Antibody Variants Against a Bacterial CdiI Immunity Protein

The target is a bacterial CdiI immunity protein domain-containing protein, possibly represented here by a single domain.

Target sequence: MKAKQDIFDLLSLLKVFDANYVSDEDCLKLNGLNVNQPDDVITAVRSLLLPEFNTYPQGSQQRLIALLRSTIFESSEDFSALFDRIELAFDNEVVDKRAFMSALLVGIESDF

The site spans several helices and loops, and the binder is an antibody Fv.

Starting sequences: VH: QITLKESGPTLVKPTQTLTLTCTVSGFDMTKAAFHWIRQPPGKALEWLGVIYHNDSKRYNAAFMSRLTITKDNSKNQVVLTMNNMDPVDTATYYCARPPENEYGLGYWGQGTLVTVSS VL: DIQMTQSPSSLSASVGDRVTITCKASQDIGDYLAWYQQKPGKAPKLLIYDASSRYTGVPDRFSGSGYGTDFTFTISSLQPEDIATYFCQQVVSLPWTFGQGTKLEIK

This is the structural model for those sequences.
Amino acid sequence: MKAKQDIFDLLSLLKVFDANYVSDEDCLKLNGLNVNQPDDVITAVRSLLLPEFNTYPQGSQQRLIALLRSTIFESSEDFSALFDRIELAFDNEVVDKRAFMSALLVGIESDF
Amino acid sequence: QITLKESGPTLVKPTQTLTLTCTVSGFDMTKAAFHWIRQPPGKALEWLGVIYHNDSKRYNAAFMSRLTITKDNSKNQVVLTMNNMDPVDTATYYCARPPENEYGLGYWGQGTLVTVSS
Amino acid sequence: DIQMTQSPSSLSASVGDRVTITCKASQDIGDYLAWYQQKPGKAPKLLIYDASSRYTGVPDRFSGSGYGTDFTFTISSLQPEDIATYFCQQVVSLPWTFGQGTKLEIK
Repeated sequence: MKAKQDIFDLLSLLKVFDANYVSDEDCLKLNGLNVNQPDDVITAVRSLLLPEFNTYPQGSQQRLIALLRSTIFESSEDFSALFDRIELAFDNEVVDKRAFMSALLVGIESDF
Repeated sequence: QITLKESGPTLVKPTQTLTLTCTVSGFDMTKAAFHWIRQPPGKALEWLGVIYHNDSKRYNAAFMSRLTITKDNSKNQVVLTMNNMDPVDTATYYCARPPENEYGLGYWGQGTLVTVSS
Repeated sequence: DIQMTQSPSSLSASVGDRVTITCKASQDIGDYLAWYQQKPGKAPKLLIYDASSRYTGVPDRFSGSGYGTDFTFTISSLQPEDIATYFCQQVVSLPWTFGQGTKLEIK
């Protein structure tokens, strides 16, 4: 991540999954989801993230999507600055951070 | 109503192991994170560690070698164990949990003062 | 670890006064800051989260502001029941760390 604001912007996308933030009710929606299965990540995005994300100003939505995409595309990015700061509320640990972040992007951009 | 209450000894001798129990009610503890915090008399609060809903744990590196946090969901209890107590560990010990959809600690137990002396 | 430094360490003010307390973080924490009130012998109470948002049931005389490293907590019109110690907390990274507190007294 190239700028200090980029870290906090990406954290804002993940906060709904943060075990130190998520409501007890929303935590239930993550039960049984495997954080290492893209379809389960997409389900979690639709359930927890999209309701809040869709309320953001359109410019902010576009900026966050562009940031997420460019961060995923940067091959030297290992996501340690992000994952060292957050504990996800899924029942299992992320094995491939880039795969998780890619599934997050798919979930944000998906039509259904 | 969400409540948390610490219980355990109020006096321990140096080198002894402290065990404190946080009894919770008013919510399903299997869904929540629980933090332990202490406050030495007249000093700042110190974060000790957290146990998450999935039993994942994080400890403050300063206490990590002698600190264990566990929970017993069947008894609605979160347990702090701290080995090799020293007089500098004299403090009020709190259990706490985050509010929902806000960062911070919105629910606190009343605290229990633990004095470590000969 | 992120260090949190408060100023002043103690403060005397009269009922009706505007009270201001500051908190500095040793690193950029964005808006990941909370403010607490603690009365003698009691657990802390959360007042402000996200640097500026009031927690449930908190009177609107309490407010917070700031982003990054410099934060301000304000009581717009001091009331007798506001006698307490106030402190900040960063919540961006573990270990979560607290300011040393500001003891507020009524003249």

Numbering runs sequentially along each chain, without an antibody scheme. Binder residues are marked heavy or light, and all others belong to the target. Initially, the heavy chain meets the target around K15 to L28 and E87 to F90, while the light chain reaches K4, Q5, F8 and N20.

Every structure, and every rise, fall or tie, is computed rather than measured. Each mutant is built from and compared with the reference, the best design so far.

Problem: How does light G30D, in CDR-L1, compare with the starting design?

Solution: It scores about level and is set aside. Glycine only grazes target F8, whereas aspartate rests against it. A carboxylate is presumably too poor a partner for an aromatic ring to profit from the contact.

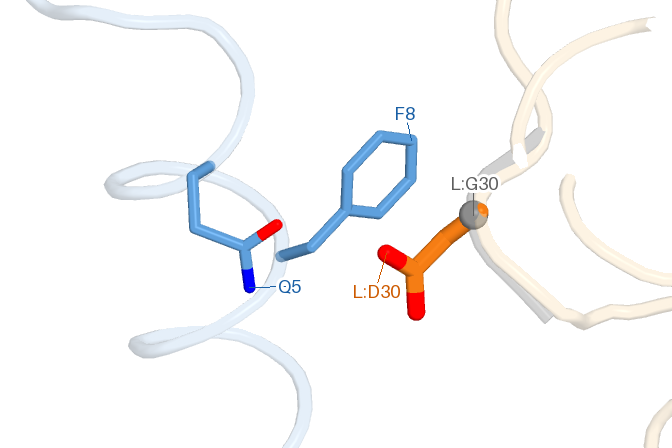
Light G30D is shown near target Q5 and F8, with the old residue gray, the new one orange and target residues blue. Here and below, any dashes link polar atoms that lie close in one sampled model; some don't hold up in repeat predictions, and the text doesn't count them.

Problem: What does heavy S56R do in CDR-H2?

Solution: This mutant scores above the reference and takes its place. Serine hydrogen-bonds to target E87. Arginine forms salt bridges with both E87 and E93, and hydrogen-bonds to the backbone of L88 and F90. Its reach and positive charge appear to suit this acidic loop, outweighing a lost hydrogen bond between heavy H35 and target N20.

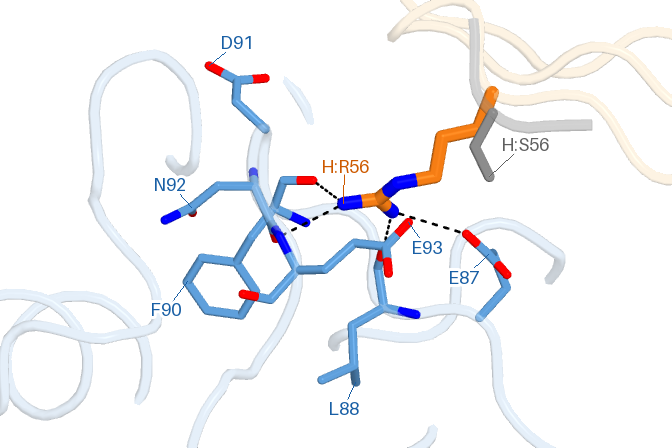
Heavy S56R is shown with target E87, L88, F90 and E93.

Problem: Where does light V92I, in CDR-L3, rank?

Solution: It roughly ties with the reference, so valine stays. Isoleucine lies against target F8 and R85, which valine only brushes, and heavy N101 gains contact with target S23. The closer fit brings no evident benefit.

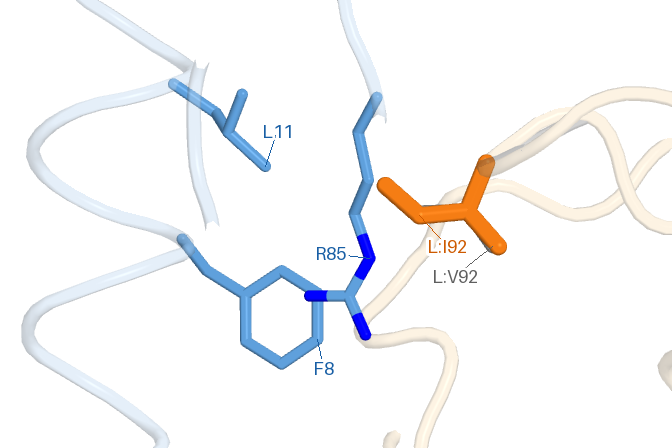
Light V92I is shown with target F8, L11 and R85.

Problem: What follows from pairing heavy K31Y in CDR-H1 with heavy H53F in CDR-H2?

Solution: The pair scores about the same and is not kept. Tyrosine retains lysine's contacts with target D24 and L28 and adds C27. Phenylalanine retains histidine's contacts with C27 and A89 and adds F90, but cannot hydrogen-bond to the A89 backbone. Heavy N101 also gains a bond to the target S23 backbone. Gains and losses may cancel, or each may be small.

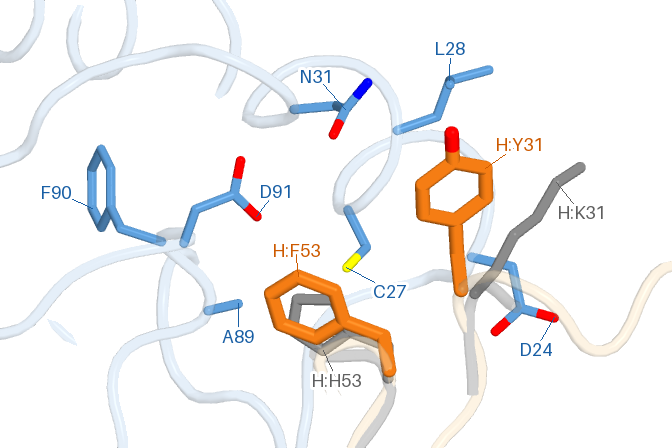
Heavy K31Y and H53F appear with target D24, C27, L28, A89 and F90.

Problem: How do heavy N101F in CDR-H3 and light G30I in CDR-L1 fare together?

Solution: They score far below the reference and are dropped. Phenylalanine keeps the backbone-to-backbone hydrogen bond and packing with target Y21 and adds contact with S23, but another hydrogen bond to Y21 disappears. Isoleucine presses on target F8, which glycine hardly reaches, while light D28 and Y32 lose contact with it. Crowding near F8 or a nonpolar ring in polar surroundings could be responsible, but neither replacement is tested alone.

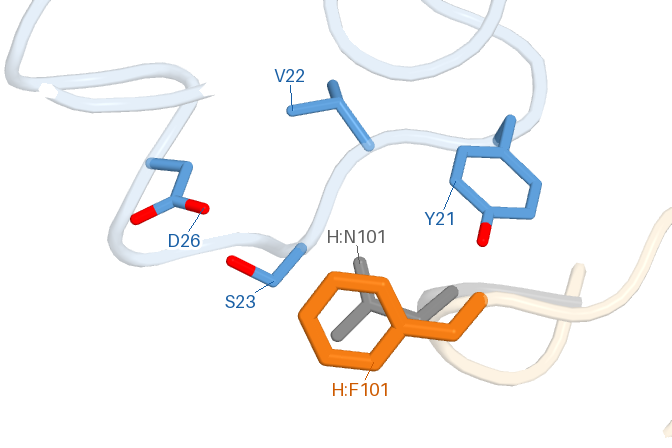
Heavy N101F is shown with target Y21, S23 and D26.

Problem: What is the effect of heavy Y52H in CDR-H2?

Solution: The mutant falls below the reference, and tyrosine stays. Histidine still touches target A19 and E87 but loses tyrosine's packing and hydrogen bond with N20, probably because it is shorter. New N20 contacts from heavy H35 and P98 apparently do not compensate.

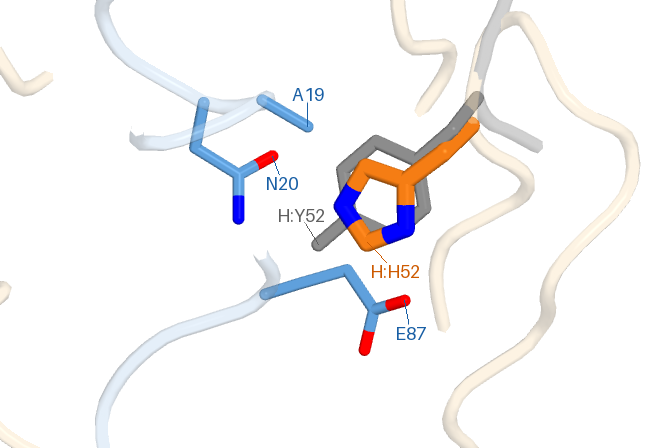
Heavy Y52H appears beside target A19, N20 and E87.

Problem: How does light V92D, in CDR-L3, compare?

Solution: It scores below the reference and is discarded. Aspartate exchanges valine's faint contacts with target F8 and R85 for a salt bridge with R85, and heavy N101 picks up target S23. These contacts do not explain the decline. Since isoleucine is tolerated, removing water from a charge here may cost more than the bridge returns.

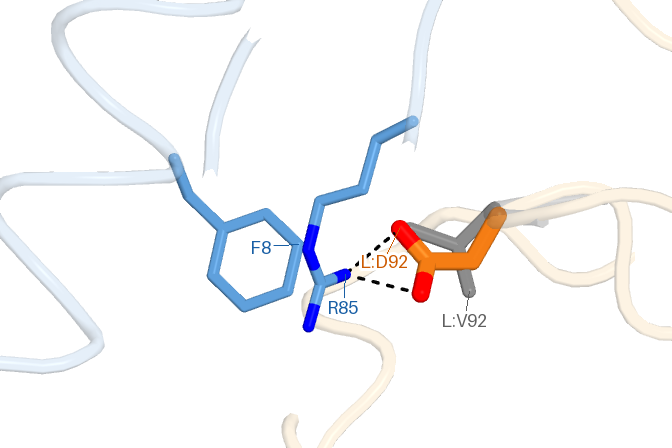
Light V92D is shown with target F8 and R85.

Problem: What happens with light W96L in CDR-L3?

Solution: Leucine scores below tryptophan and is not adopted. The large ring rests against target N20, whereas leucine makes no lasting contact with the target, likely for lack of reach.

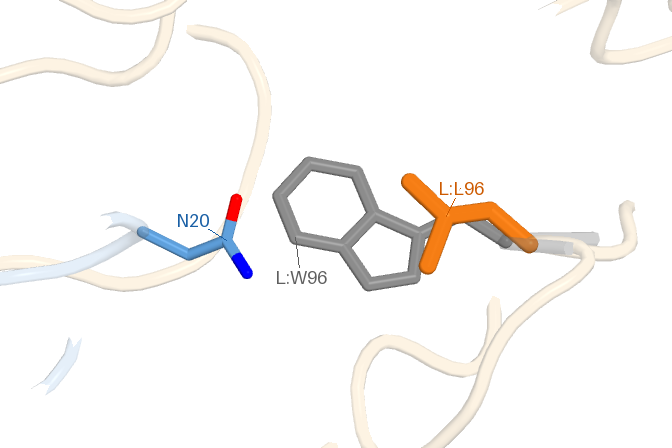
Light W96L appears with target N20.

Problem: Where does heavy H35R in CDR-H1, combined with heavy R56N in CDR-H2, rank?

Solution: The combination lands below the reference, which stands. Heavy R35 hydrogen-bonds to target N20, which histidine only skims in the reference. Heavy N56 gives up arginine's salt bridges and backbone bonds, merely brushing target F90 and D91. Heavy H53, N54 and E100 also lose hydrogen bonds to the target backbone. A looser hold on the acidic loop is a plausible cause, though heavy H35R may contribute.

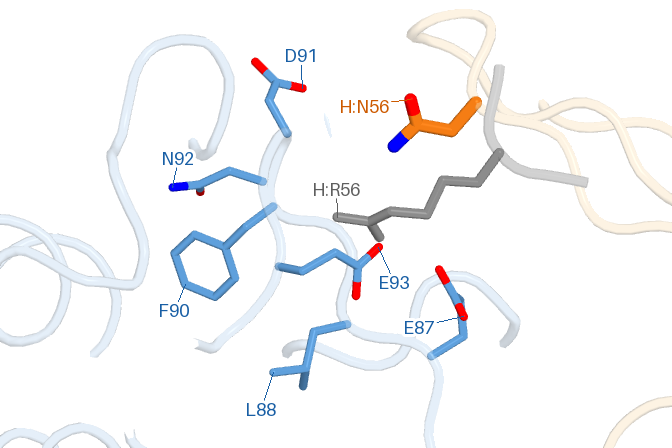
Heavy R56N is shown with target E87, F90, D91 and E93.

Problem: How does light W96Y fare in CDR-L3?

Solution: The result is essentially a tie, and tryptophan remains. Tyrosine trades packing against target N20 for a hydrogen bond to it. Taken with leucine, this suggests that reaching N20 matters more than the type of contact.

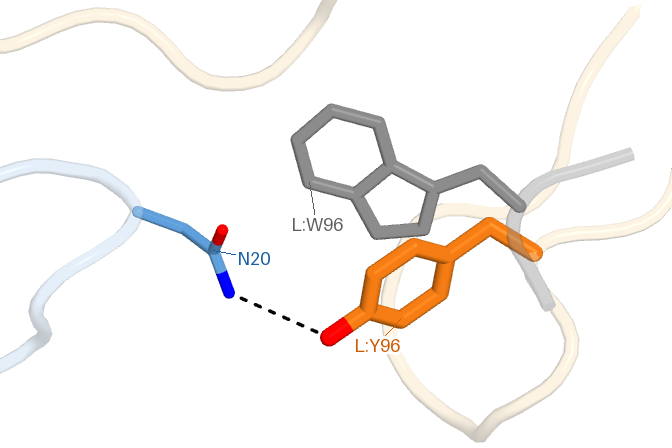
Light W96Y is shown beside target N20.

Problem: What comes of heavy K31Y in CDR-H1 together with heavy N101R in CDR-H3?

Solution: The mutant scores above the reference, and both replacements carry forward. Tyrosine again adds target C27 to the D24 and L28 contacts. Arginine loses one hydrogen bond to Y21 but keeps the backbone pairing and packing, touches S23, and forms salt bridges with D26 and E52. Charge matching is an attractive explanation, given the earlier tie involving heavy K31Y, but no mutant isolates either replacement.

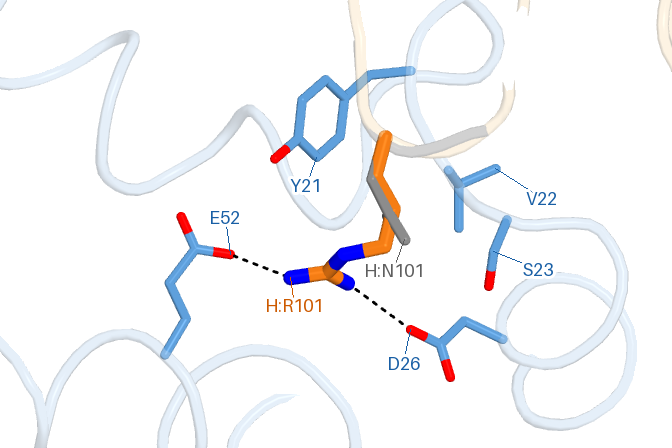
Heavy N101R appears with target Y21, S23, D26 and E52.

Problem: How do heavy Y52H and heavy R56L perform together in CDR-H2?

Solution: They score below the reference, and neither is kept. Histidine again loses target N20, and heavy Y103 loses its contact there too. Leucine touches target E87 but cannot reproduce arginine's salt bridges or hydrogen bonds. Heavy Y52H is unfavorable alone in the earlier reference, so leucine's share is uncertain.

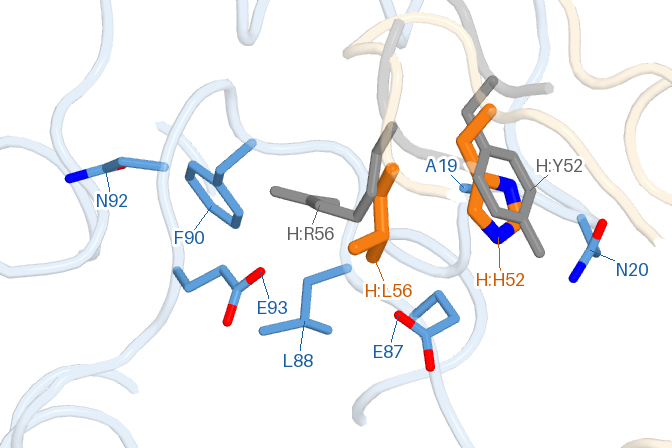
Heavy Y52H and R56L are shown with target A19, N20, E87 and E93.

Problem: What does heavy R58H do in CDR-H2?

Solution: It scores on a par with the reference, which is retained. Arginine now bridges to target E87 and E93, while histidine has no persistent target contact. The contacts alone do not explain the tie, but heavy R56 engages the same glutamates and may make a second positive charge redundant.

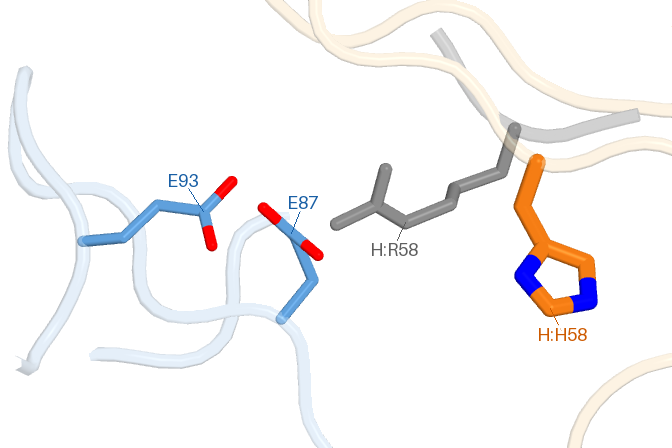
Heavy R58H appears with target E87 and E93.

Problem: Where does heavy Y103E, in CDR-H3, rank?

Solution: Glutamate scores below tyrosine and is rejected. Tyrosine lies across target K15, D18, N20 and Y21 and hydrogen-bonds to D18. Glutamate holds only K15, with a salt bridge, and brings negative charge close to D18. Heavy R97 and E100 lose bonds to target D24, although light V92 gains contact with target F8. Repulsion and lost packing probably outweigh the new bridge.

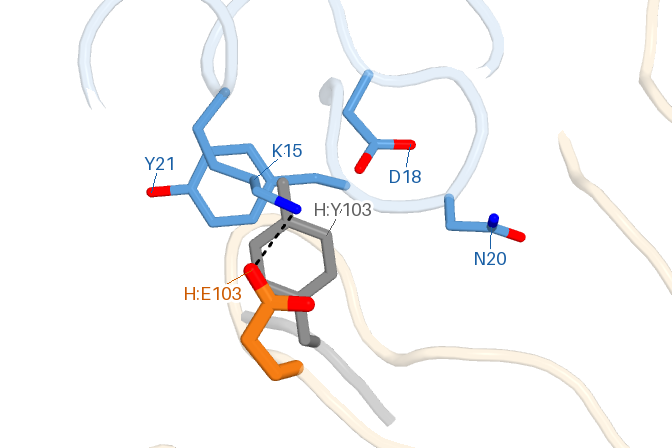
Heavy Y103E is shown with target K15, D18, N20 and Y21.

Problem: What is the effect of heavy E102T in CDR-H3?

Solution: The standing hardly moves, so glutamate stays. Both side chains only graze target N20 and Y21, suggesting a minor role for this position. Light V92 loses contact with target R85 at no apparent cost.

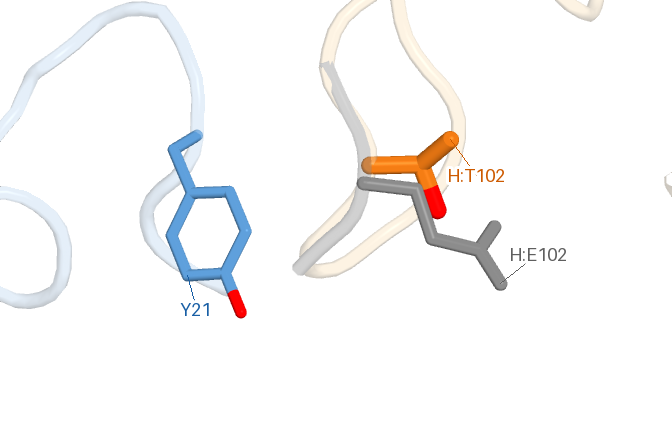
Heavy E102T appears near target Y21.

Problem: How does heavy R101K, in CDR-H3, compare?

Solution: Lysine scores about level with arginine, which is kept. It preserves the backbone bond with target Y21, the packing against Y21 and S23, and the salt bridges with D26 and E52. Either long, positive side chain seems to serve.

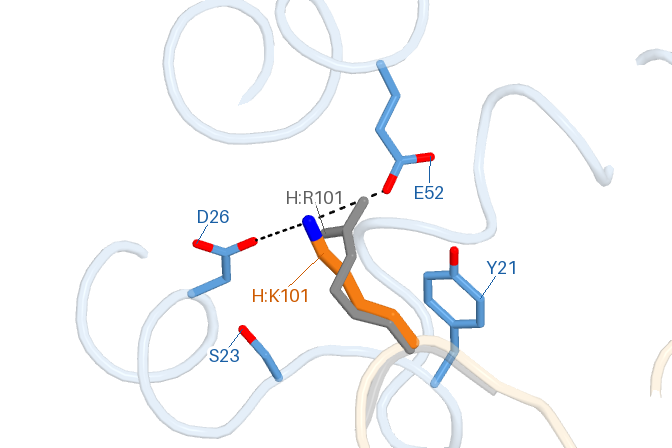
Heavy R101K is shown with target Y21, S23, D26 and E52.

Problem: What happens with light S93L in CDR-L3?

Solution: This mutant scores above the reference and replaces it. Serine scarcely reaches target R85, whereas leucine settles against D84. Heavy R56 also gains a hydrogen bond to the target N92 backbone. Leucine cannot pair with aspartate's charge, so the benefit may come from covering more of the helix surface.

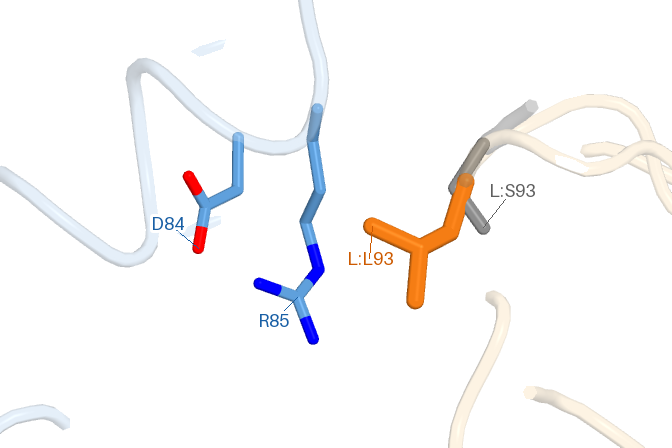
Light S93L appears with target D84 and R85.

The best design overall carries heavy K31Y, S56R and N101R with light S93L. It scores far above the start, and its interface is predicted with confidence.

Final sequences: VH: QITLKESGPTLVKPTQTLTLTCTVSGFDMTYAAFHWIRQPPGKALEWLGVIYHNDRKRYNAAFMSRLTITKDNSKNQVVLTMNNMDPVDTATYYCARPPEREYGLGYWGQGTLVTVSS VL: DIQMTQSPSSLSASVGDRVTITCKASQDIGDYLAWYQQKPGKAPKLLIYDASSRYTGVPDRFSGSGYGTDFTFTISSLQPEDIATYFCQQVVLLPWTFGQGTKLEIK

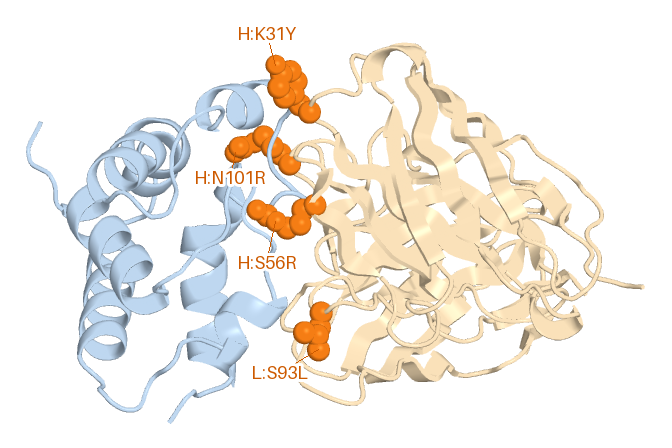
The final complex shows the target in pale blue and the binder in pale orange, with side chains that differ from the start as orange spheres.

For this target, the predictions favor long, positive side chains at two acidic patches: arginine at heavy 56 for target E87, E93 and the nearby backbone, and arginine or lysine at heavy 101 for target D26 and E52. Around target D18 to Y21 they favor large aromatics, with tyrosine at heavy 52 and 103 and tryptophan or tyrosine at light 96. Leucine is preferred to serine at light 93, against target D84. Tyrosine fits at heavy 31, though its own contribution is unresolved, and heavy 58 and 102 tolerate the replacements tried.

The predictions argue against shortening the aromatics around target N20, or placing an acid at light 92 or heavy 103 even when it forms a salt bridge. With less certainty, since the evidence comes from paired replacements, they also disfavor removing the charge at heavy 56 and combining bulky nonpolar residues at heavy 101 and light 30.